How does a binder grip a row of helices where greasy side chains sit right beside charged ones? Covering hydrocarbon is generally favorable, but burying a charge without a partner is costly. That is the problem a nanobody faces on FliS, a flagellar secretion chaperone from Bacillota.

Target sequence: MAINNPYQQYKQNSINTATPAELTLMLYNGAIKFSLMAKMAMEEKNIEKTNEAILRAQAIVQELNMTLNMDYEISKEFRALYTFVLEKLLDANIQKKTSIIDDEVMPILEGMRDNWKLAIEEAKKPAGVQNVGSANAGV

Starting nanobody: EVKLVESGGGLVQPGGSLRLSCAASGSISSLLAMGWYRQTPGKQRDLVADIFRGGYTNYGDSVKGRFTISRDNTKNTVYLQMNSLKPEDTAVYYCYGLDYDVNDYWGQGTQVTVSS

Predicted starting complex, target first:
Amino acid sequence: MAINNPYQQYKQNSINTATPAELTLMLYNGAIKFSLMAKMAMEEKNIEKTNEAILRAQAIVQELNMTLNMDYEISKEFRALYTFVLEKLLDANIQKKTSIIDDEVMPILEGMRDNWKLAIEEAKKPAGVQNVGSANAGV
Amino acid sequence: EVKLVESGGGLVQPGGSLRLSCAASGSISSLLAMGWYRQTPGKQRDLVADIFRGGYTNYGDSVKGRFTISRDNTKNTVYLQMNSLKPEDTAVYYCYGLDYDVNDYWGQGTQVTVSS
Repeated sequence: MAINNPYQQYKQNSINTATPAELTLMLYNGAIKFSLMAKMAMEEKNIEKTNEAILRAQAIVQELNMTLNMDYEISKEFRALYTFVLEKLLDANIQKKTSIIDDEVMPILEGMRDNWKLAIEEAKKPAGVQNVGSANAGV
Repeated sequence: EVKLVESGGGLVQPGGSLRLSCAASGSISSLLAMGWYRQTPGKQRDLVADIFRGGYTNYGDSVKGRFTISRDNTKNTVYLQMNSLKPEDTAVYYCYGLDYDVNDYWGQGTQVTVSS
């Protein structure tokens, strides 16, 4: 693999200097990617790849859940959402039903990612520089 | 470029212990997850254990309670303490890394042999 790809070097530098809030955003993106990979494997009727992708998506959501700072009130809401996503990933895997991923998992993960993006951008404004990243999922 | 370098494999008697180490080096200072897979001849690689940067861990069913994974983020190193080793644990053990773009990285493997 060519290691001098400018986009790969740029991405690597961003990870090495990312704030905790930016790393959390990357976790949402990873959970989304594995959930989509699970959907594709279900469409191929590949049980082994489906199980692997679901377990990977669940592991990322568990990492998000485990690193929540419960000192923030909003973290209770995030924990409830993470718990729901974990349950729906399990349900989708047991039933091999892609509609659970499309209708119940993806809207939550994408919504949380998008809201997290907005919170990061709002915190960069002069009046809004506060503890956005200290809660892993807080405000 | 990320490189994974394993150490600590070898020959041990049943019931014994080994400790594997894997260090990540190169241009990346943080992997989302690090861990170990193992492979016996003629079989697919199986998860032994992994650990995420924030501390979440997974273990394969056959090693739960006997193996312990830990991670030193300041050294970019993951450790696998293997206790109560059985002949069935004989395999090539591969260090594994997962980055935040969900790309997989593999070490060269280290042989663990459990035999009397």

Every structure and binding change here is a computer prediction, not an observation. Numbering runs sequentially along each chain rather than by an antibody scheme. Each round alters the parent, meaning the best nanobody so far.

Q: What do G55Y and Y96F do? In CDR2, G55 grazes target E63 and M66, while Y96 in CDR3 rests against target R56 and hydrogen-bonds to it.

A: The design ranks far lower and is dropped. No reliable pose emerges, so neither the added bulk nor the missing hydroxyl can be singled out.

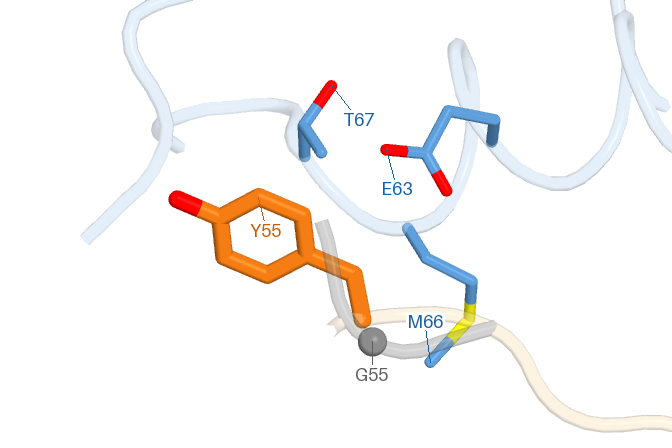
G55Y, with the old residue in gray and the new in orange, near target E63, M66 and T67 in blue. Here and below, any dashes link polar atoms that lie close in one sampled model; only those that persist from model to model count as bonds in the text.

Q: What about D50I and Y56F, both in CDR2? D50 has no steady partner, and Y56 lies against target A59, Q62 and M66.

A: The ranking is about level, so the parent stays. The nanobody docks differently, with I50 on target L55 and F56 on target L86 and E87, which says little about the original contacts.

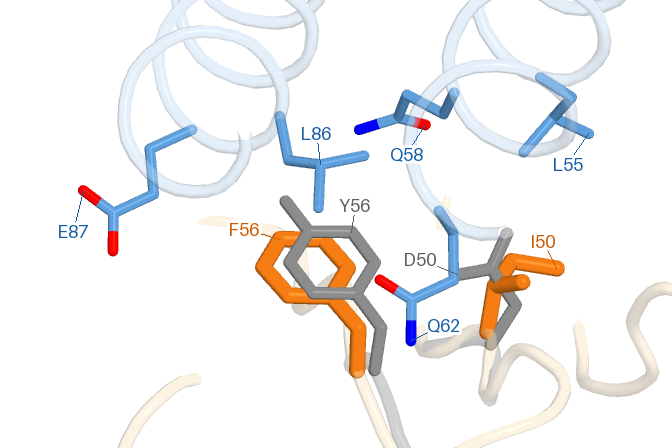
D50I and Y56F near target L55, L86 and E87, with the old binder overlaid on the new pose.

Q: How does G54A fare? This CDR2 glycine hydrogen-bonds through its backbone to target E63.

A: The modelled interaction gets weaker, and the parent stands. A54 keeps the bond and packs against target E63 and M66, but binder S29 loses its hydrogen bond to target N16, perhaps outweighing the gain.

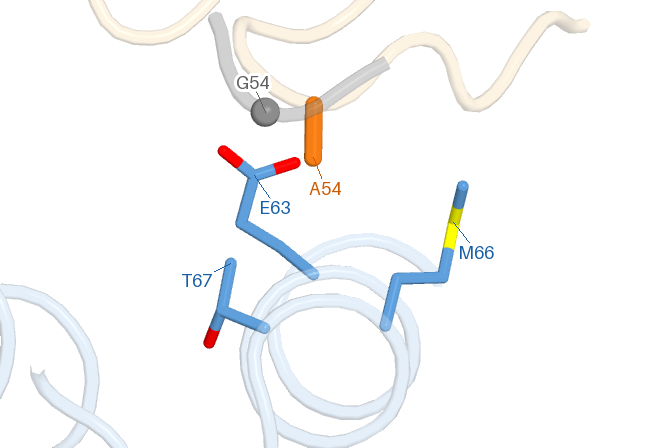
G54A beside target E63, M66 and T67.

Q: What follows from D101L in CDR3, where the aspartate forms a salt bridge with target K33?

A: This design ranks higher and becomes the parent. L101 settles against target K11, I15 and M26, and binder D99 reaches I15 too, though binder L98 leaves target F34. Covering this largely nonpolar patch is probably worth more than the salt bridge.

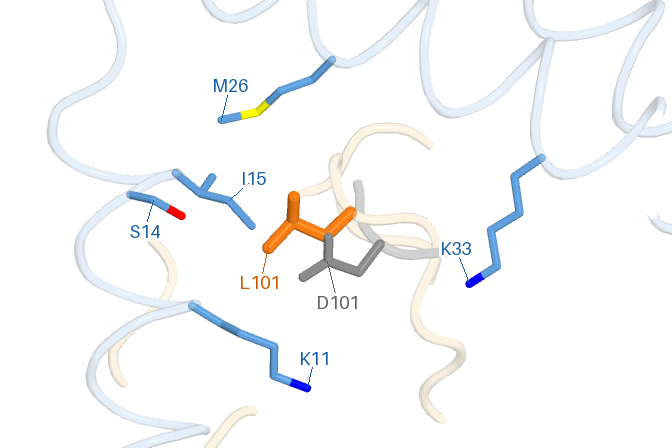
D101L among target K11, I15, M26 and K33.

Q: And L32Y with Y96Q? L32 in CDR1 touches target L27, while Y96 holds target R56 by packing and a hydrogen bond.

A: The modelled interaction gets much weaker, so neither is kept. Y32 contacts target L27 and I60, but Q96 hardly reaches R56, and binder S27 and S29 lose backbone bonds to target N16. Either the missing ring or a displaced CDR1 could be responsible.

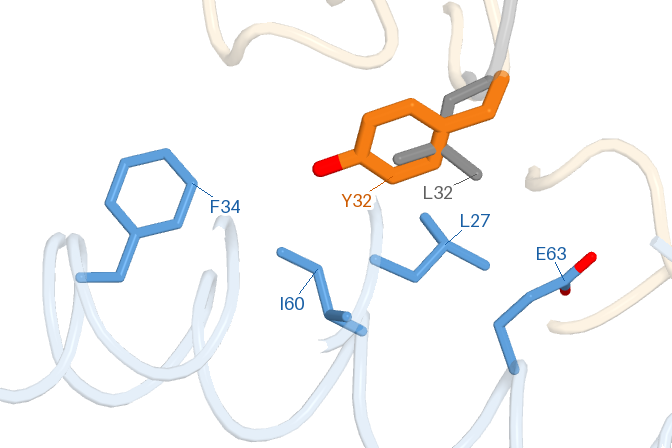
L32Y near target L27, F34 and I60.

Q: What happens with R53P and D99T? R53 in CDR2 brushes target E63, and D99 in CDR3 leans on target I15.

A: Ranking far lower, the pair is discarded. Proline may distort the loop, but there is no dependable pose to check.

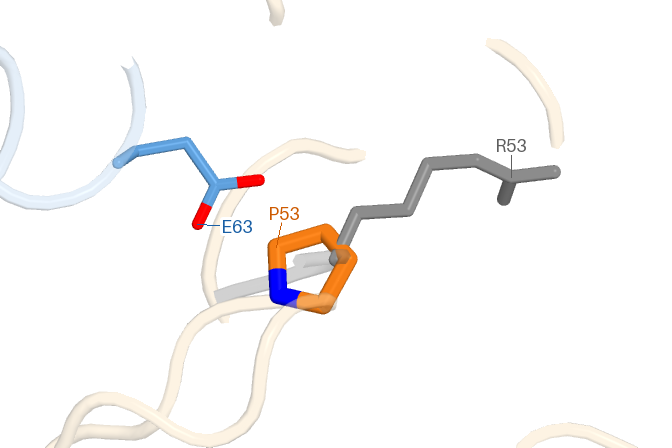
R53P near target E63.

Q: How about S29N and F52K? S29 in CDR1 hydrogen-bonds to target N16, and F52 in CDR2 covers target A59, I60 and E63.

A: The variant ranks much lower, and the parent remains. Its placement is uncertain, so the cost of putting a charge on a mostly nonpolar patch is only a possible explanation.

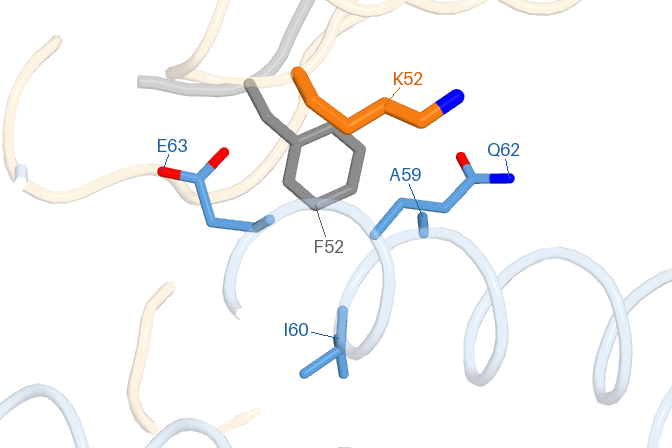
F52K beside target A59, I60 and E63.

Q: What comes of removing two CDR3 hydroxyls with Y96F and Y100F? Y96 bonds to target R56, while Y100 nestles among target I15, L23, M26 and L27.

A: A far weaker modelled interaction leaves the parent in place. Both rings keep their packing, but R56 loses hydrogen bonds from binder position 96 and framework Y37. That loss is a plausible cause, although neither replacement is tested alone.

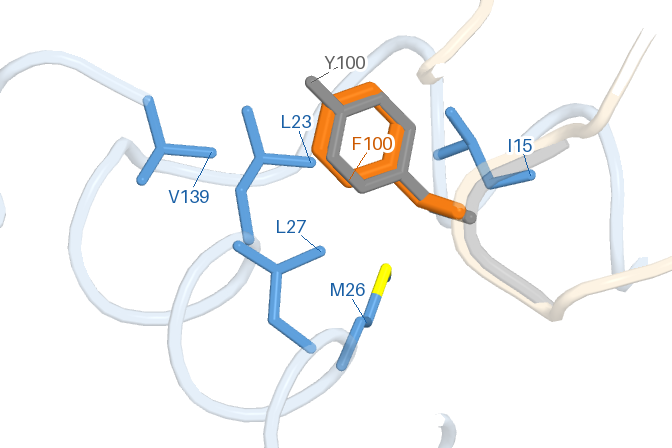
Y100F among target I15, L23, M26 and L27.

Q: What if G54A comes with N58I in CDR2? G54 has its backbone bond to target E63, and N58 only skims target A59.

A: The modelled interaction gets stronger, and both carry forward. I58 meets target L55, A54 keeps the bond and adds target M66, and binder L98 regains target F34. Since G54A alone ranks lower on an earlier parent, the new hydrophobic contact at 58 may matter, but the gain belongs to the pair.

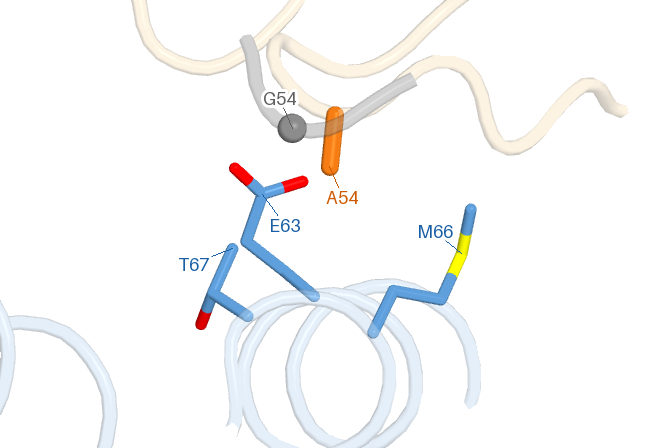
G54A with target E63, M66 and T67.

Q: How does L98I compare? This CDR3 leucine sits against target F34.

A: It ranks lower, so leucine stays. I98 still touches F34, and the contacts do not explain the drop.

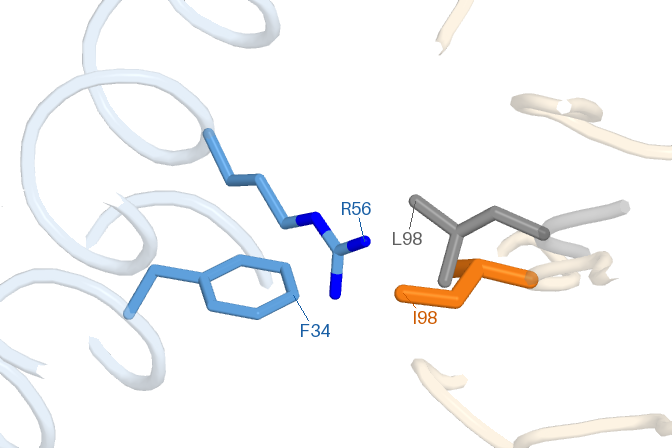
L98I near target F34 and R56.

Q: What do M34V and R53H bring? Binder M34 in CDR1 makes no lasting target contact, and R53 lightly touches target E63.

A: The modelled interaction weakens, and both are set aside. H53 gains a hydrogen bond to E63, but binder S27 and S29 lose their backbone bonds to target N16, suggesting a shift in CDR1.

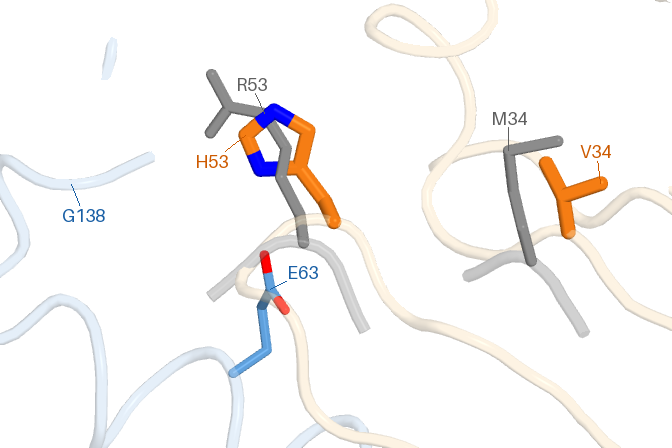
R53H and M34V, with target E63 and G138.

Q: And R53H together with L98I? R53 is at the fringe of target E63, while L98 contacts target F34.

A: This round ranks lower, leaving the parent unchanged. H53 scarcely meets E63, and I98 moves to target R56. The result fits the cost of L98I alone.

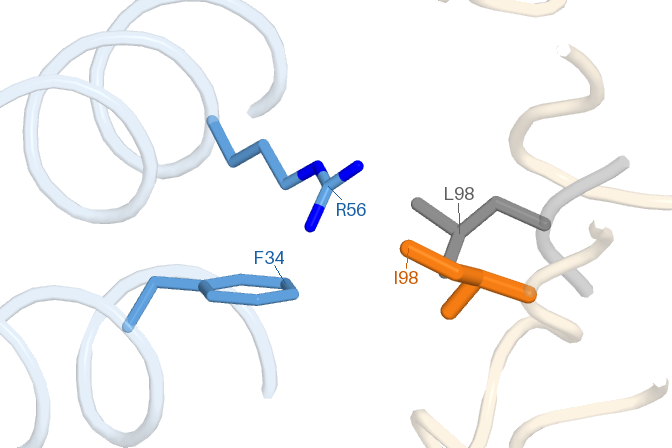
L98I with target F34 and R56.

Q: Where do Y96F and L101F lead? In this parent, Y96 simply packs against target R56, and L101 touches target K11, I15 and M26.

A: The design ranks far lower and is not kept. F96 stays on R56, while F101 retains K11 and I15 but loses M26. The ring may fit poorly at 101, though every design containing Y96F has fallen sharply.

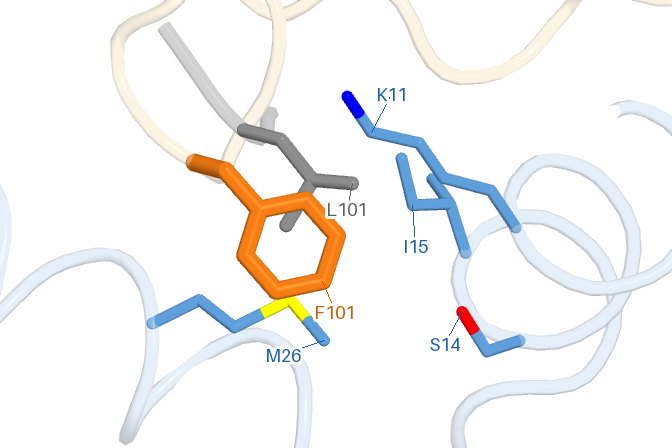
L101F near target K11, I15 and M26.

Q: What does V102L do in CDR3, where valine contacts target K33 and F34?

A: The ranking holds about steady, and the parent is retained. Leucine also reaches target G30, apparently adding little.

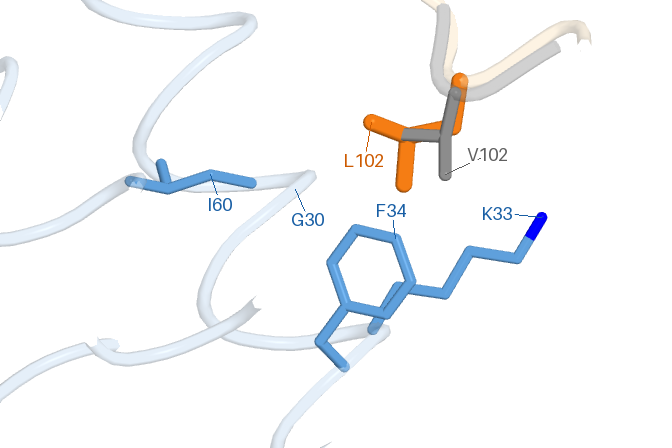
V102L beside target G30, K33 and F34.

Q: What if A33G accompanies V102L? Binder A33 in CDR1 has no stable target contact, and V102 rests on target K33 and F34.

A: The modelled interaction strengthens, making this the parent. L102 again adds target G30, and binder S30 meets target I15 as CDR1 gives up its backbone bonds to target N16. Because V102L alone is neutral, A33G makes the difference in this pairing, perhaps by letting the loop resettle. Those backbone bonds are evidently dispensable here.

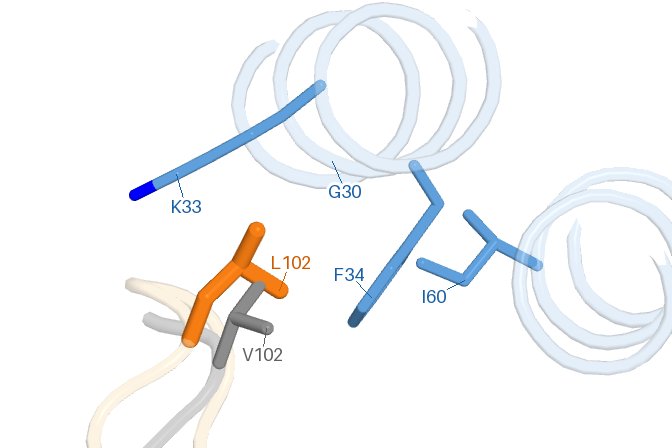
V102L with target G30, K33 and F34.

Q: How do Y56F and Y100W fare? Y56 spans target A59, Q62 and M66, and Y100 contacts target I15, L23, M26 and L27.

A: Together they rank far lower and are dropped. F56 keeps its partners, W100 trades M26 for target V139, and binder R53 gains a salt bridge to target E63. Tryptophan may be too bulky, but its effect is not isolated.

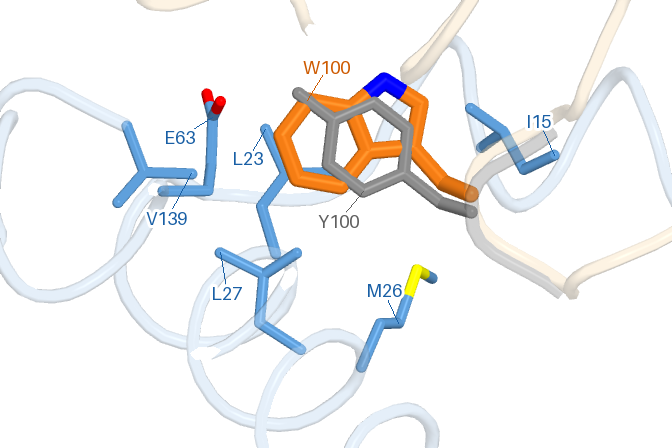
Y100W among target I15, L23, M26, L27 and V139.

Q: What about Y56A, which removes the ring lying across target A59, Q62 and M66?

A: The modelled interaction gets weaker, so tyrosine stays. A56 reaches only Q62, and binder A54 also loses M66. The ring probably serves to cover this helix face.

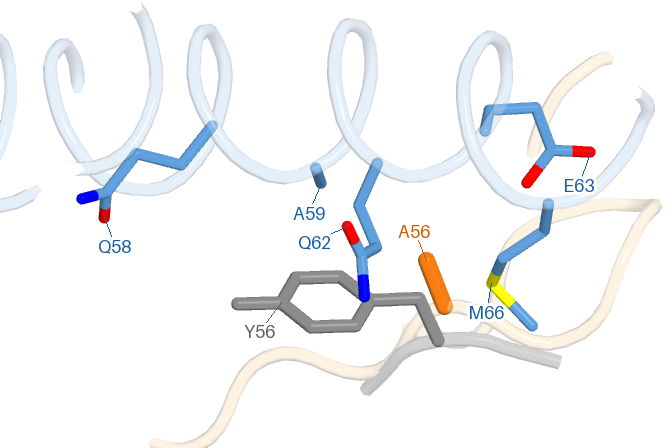
Y56A near target A59, Q62 and M66.

The best design carries A33G, G54A, N58I, D101L and V102L. It ranks far higher than the start, with a confidently predicted interface.

Final nanobody: EVKLVESGGGLVQPGGSLRLSCAASGSISSLLGMGWYRQTPGKQRDLVADIFRAGYTIYGDSVKGRFTISRDNTKNTVYLQMNSLKPEDTAVYYCYGLDYLLNDYWGQGTQVTVSS

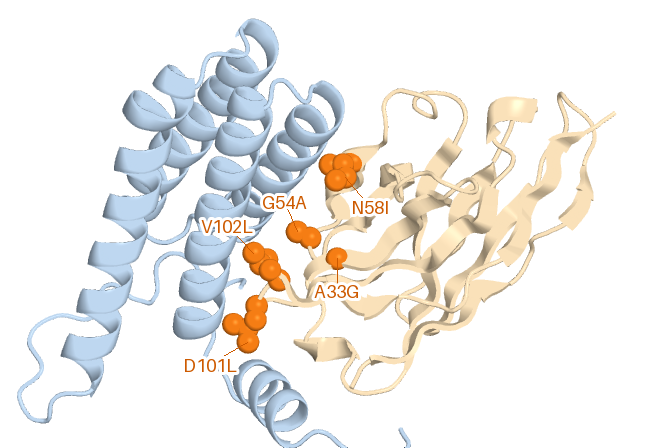
The final complex, with the target in pale blue, the binder in pale orange and the side chains that differ from the start as orange spheres.

For this target, the predictions favor a hydrophobic CDR3: tyrosine at 100 among target I15, L23, M26 and L27, leucine at 101 against I15 and M26, and leucine at 98 on target F34. Leucine at 102 is favored when paired with glycine at binder position 33. In CDR2, they favor rings at 52 and 56 over the helix bearing target A59, flanked by the A54 and I58 pair on target M66 and L55.

Polar partners remain around target R56, which in the final model meets binder Y37, D50 and Y96. The predictions argue against isoleucine at 98 and alanine at 56. On the less certain evidence of paired replacements, they also discourage replacing Y96 or R53, putting lysine at 52, or enlarging the side chains at 100 and 101.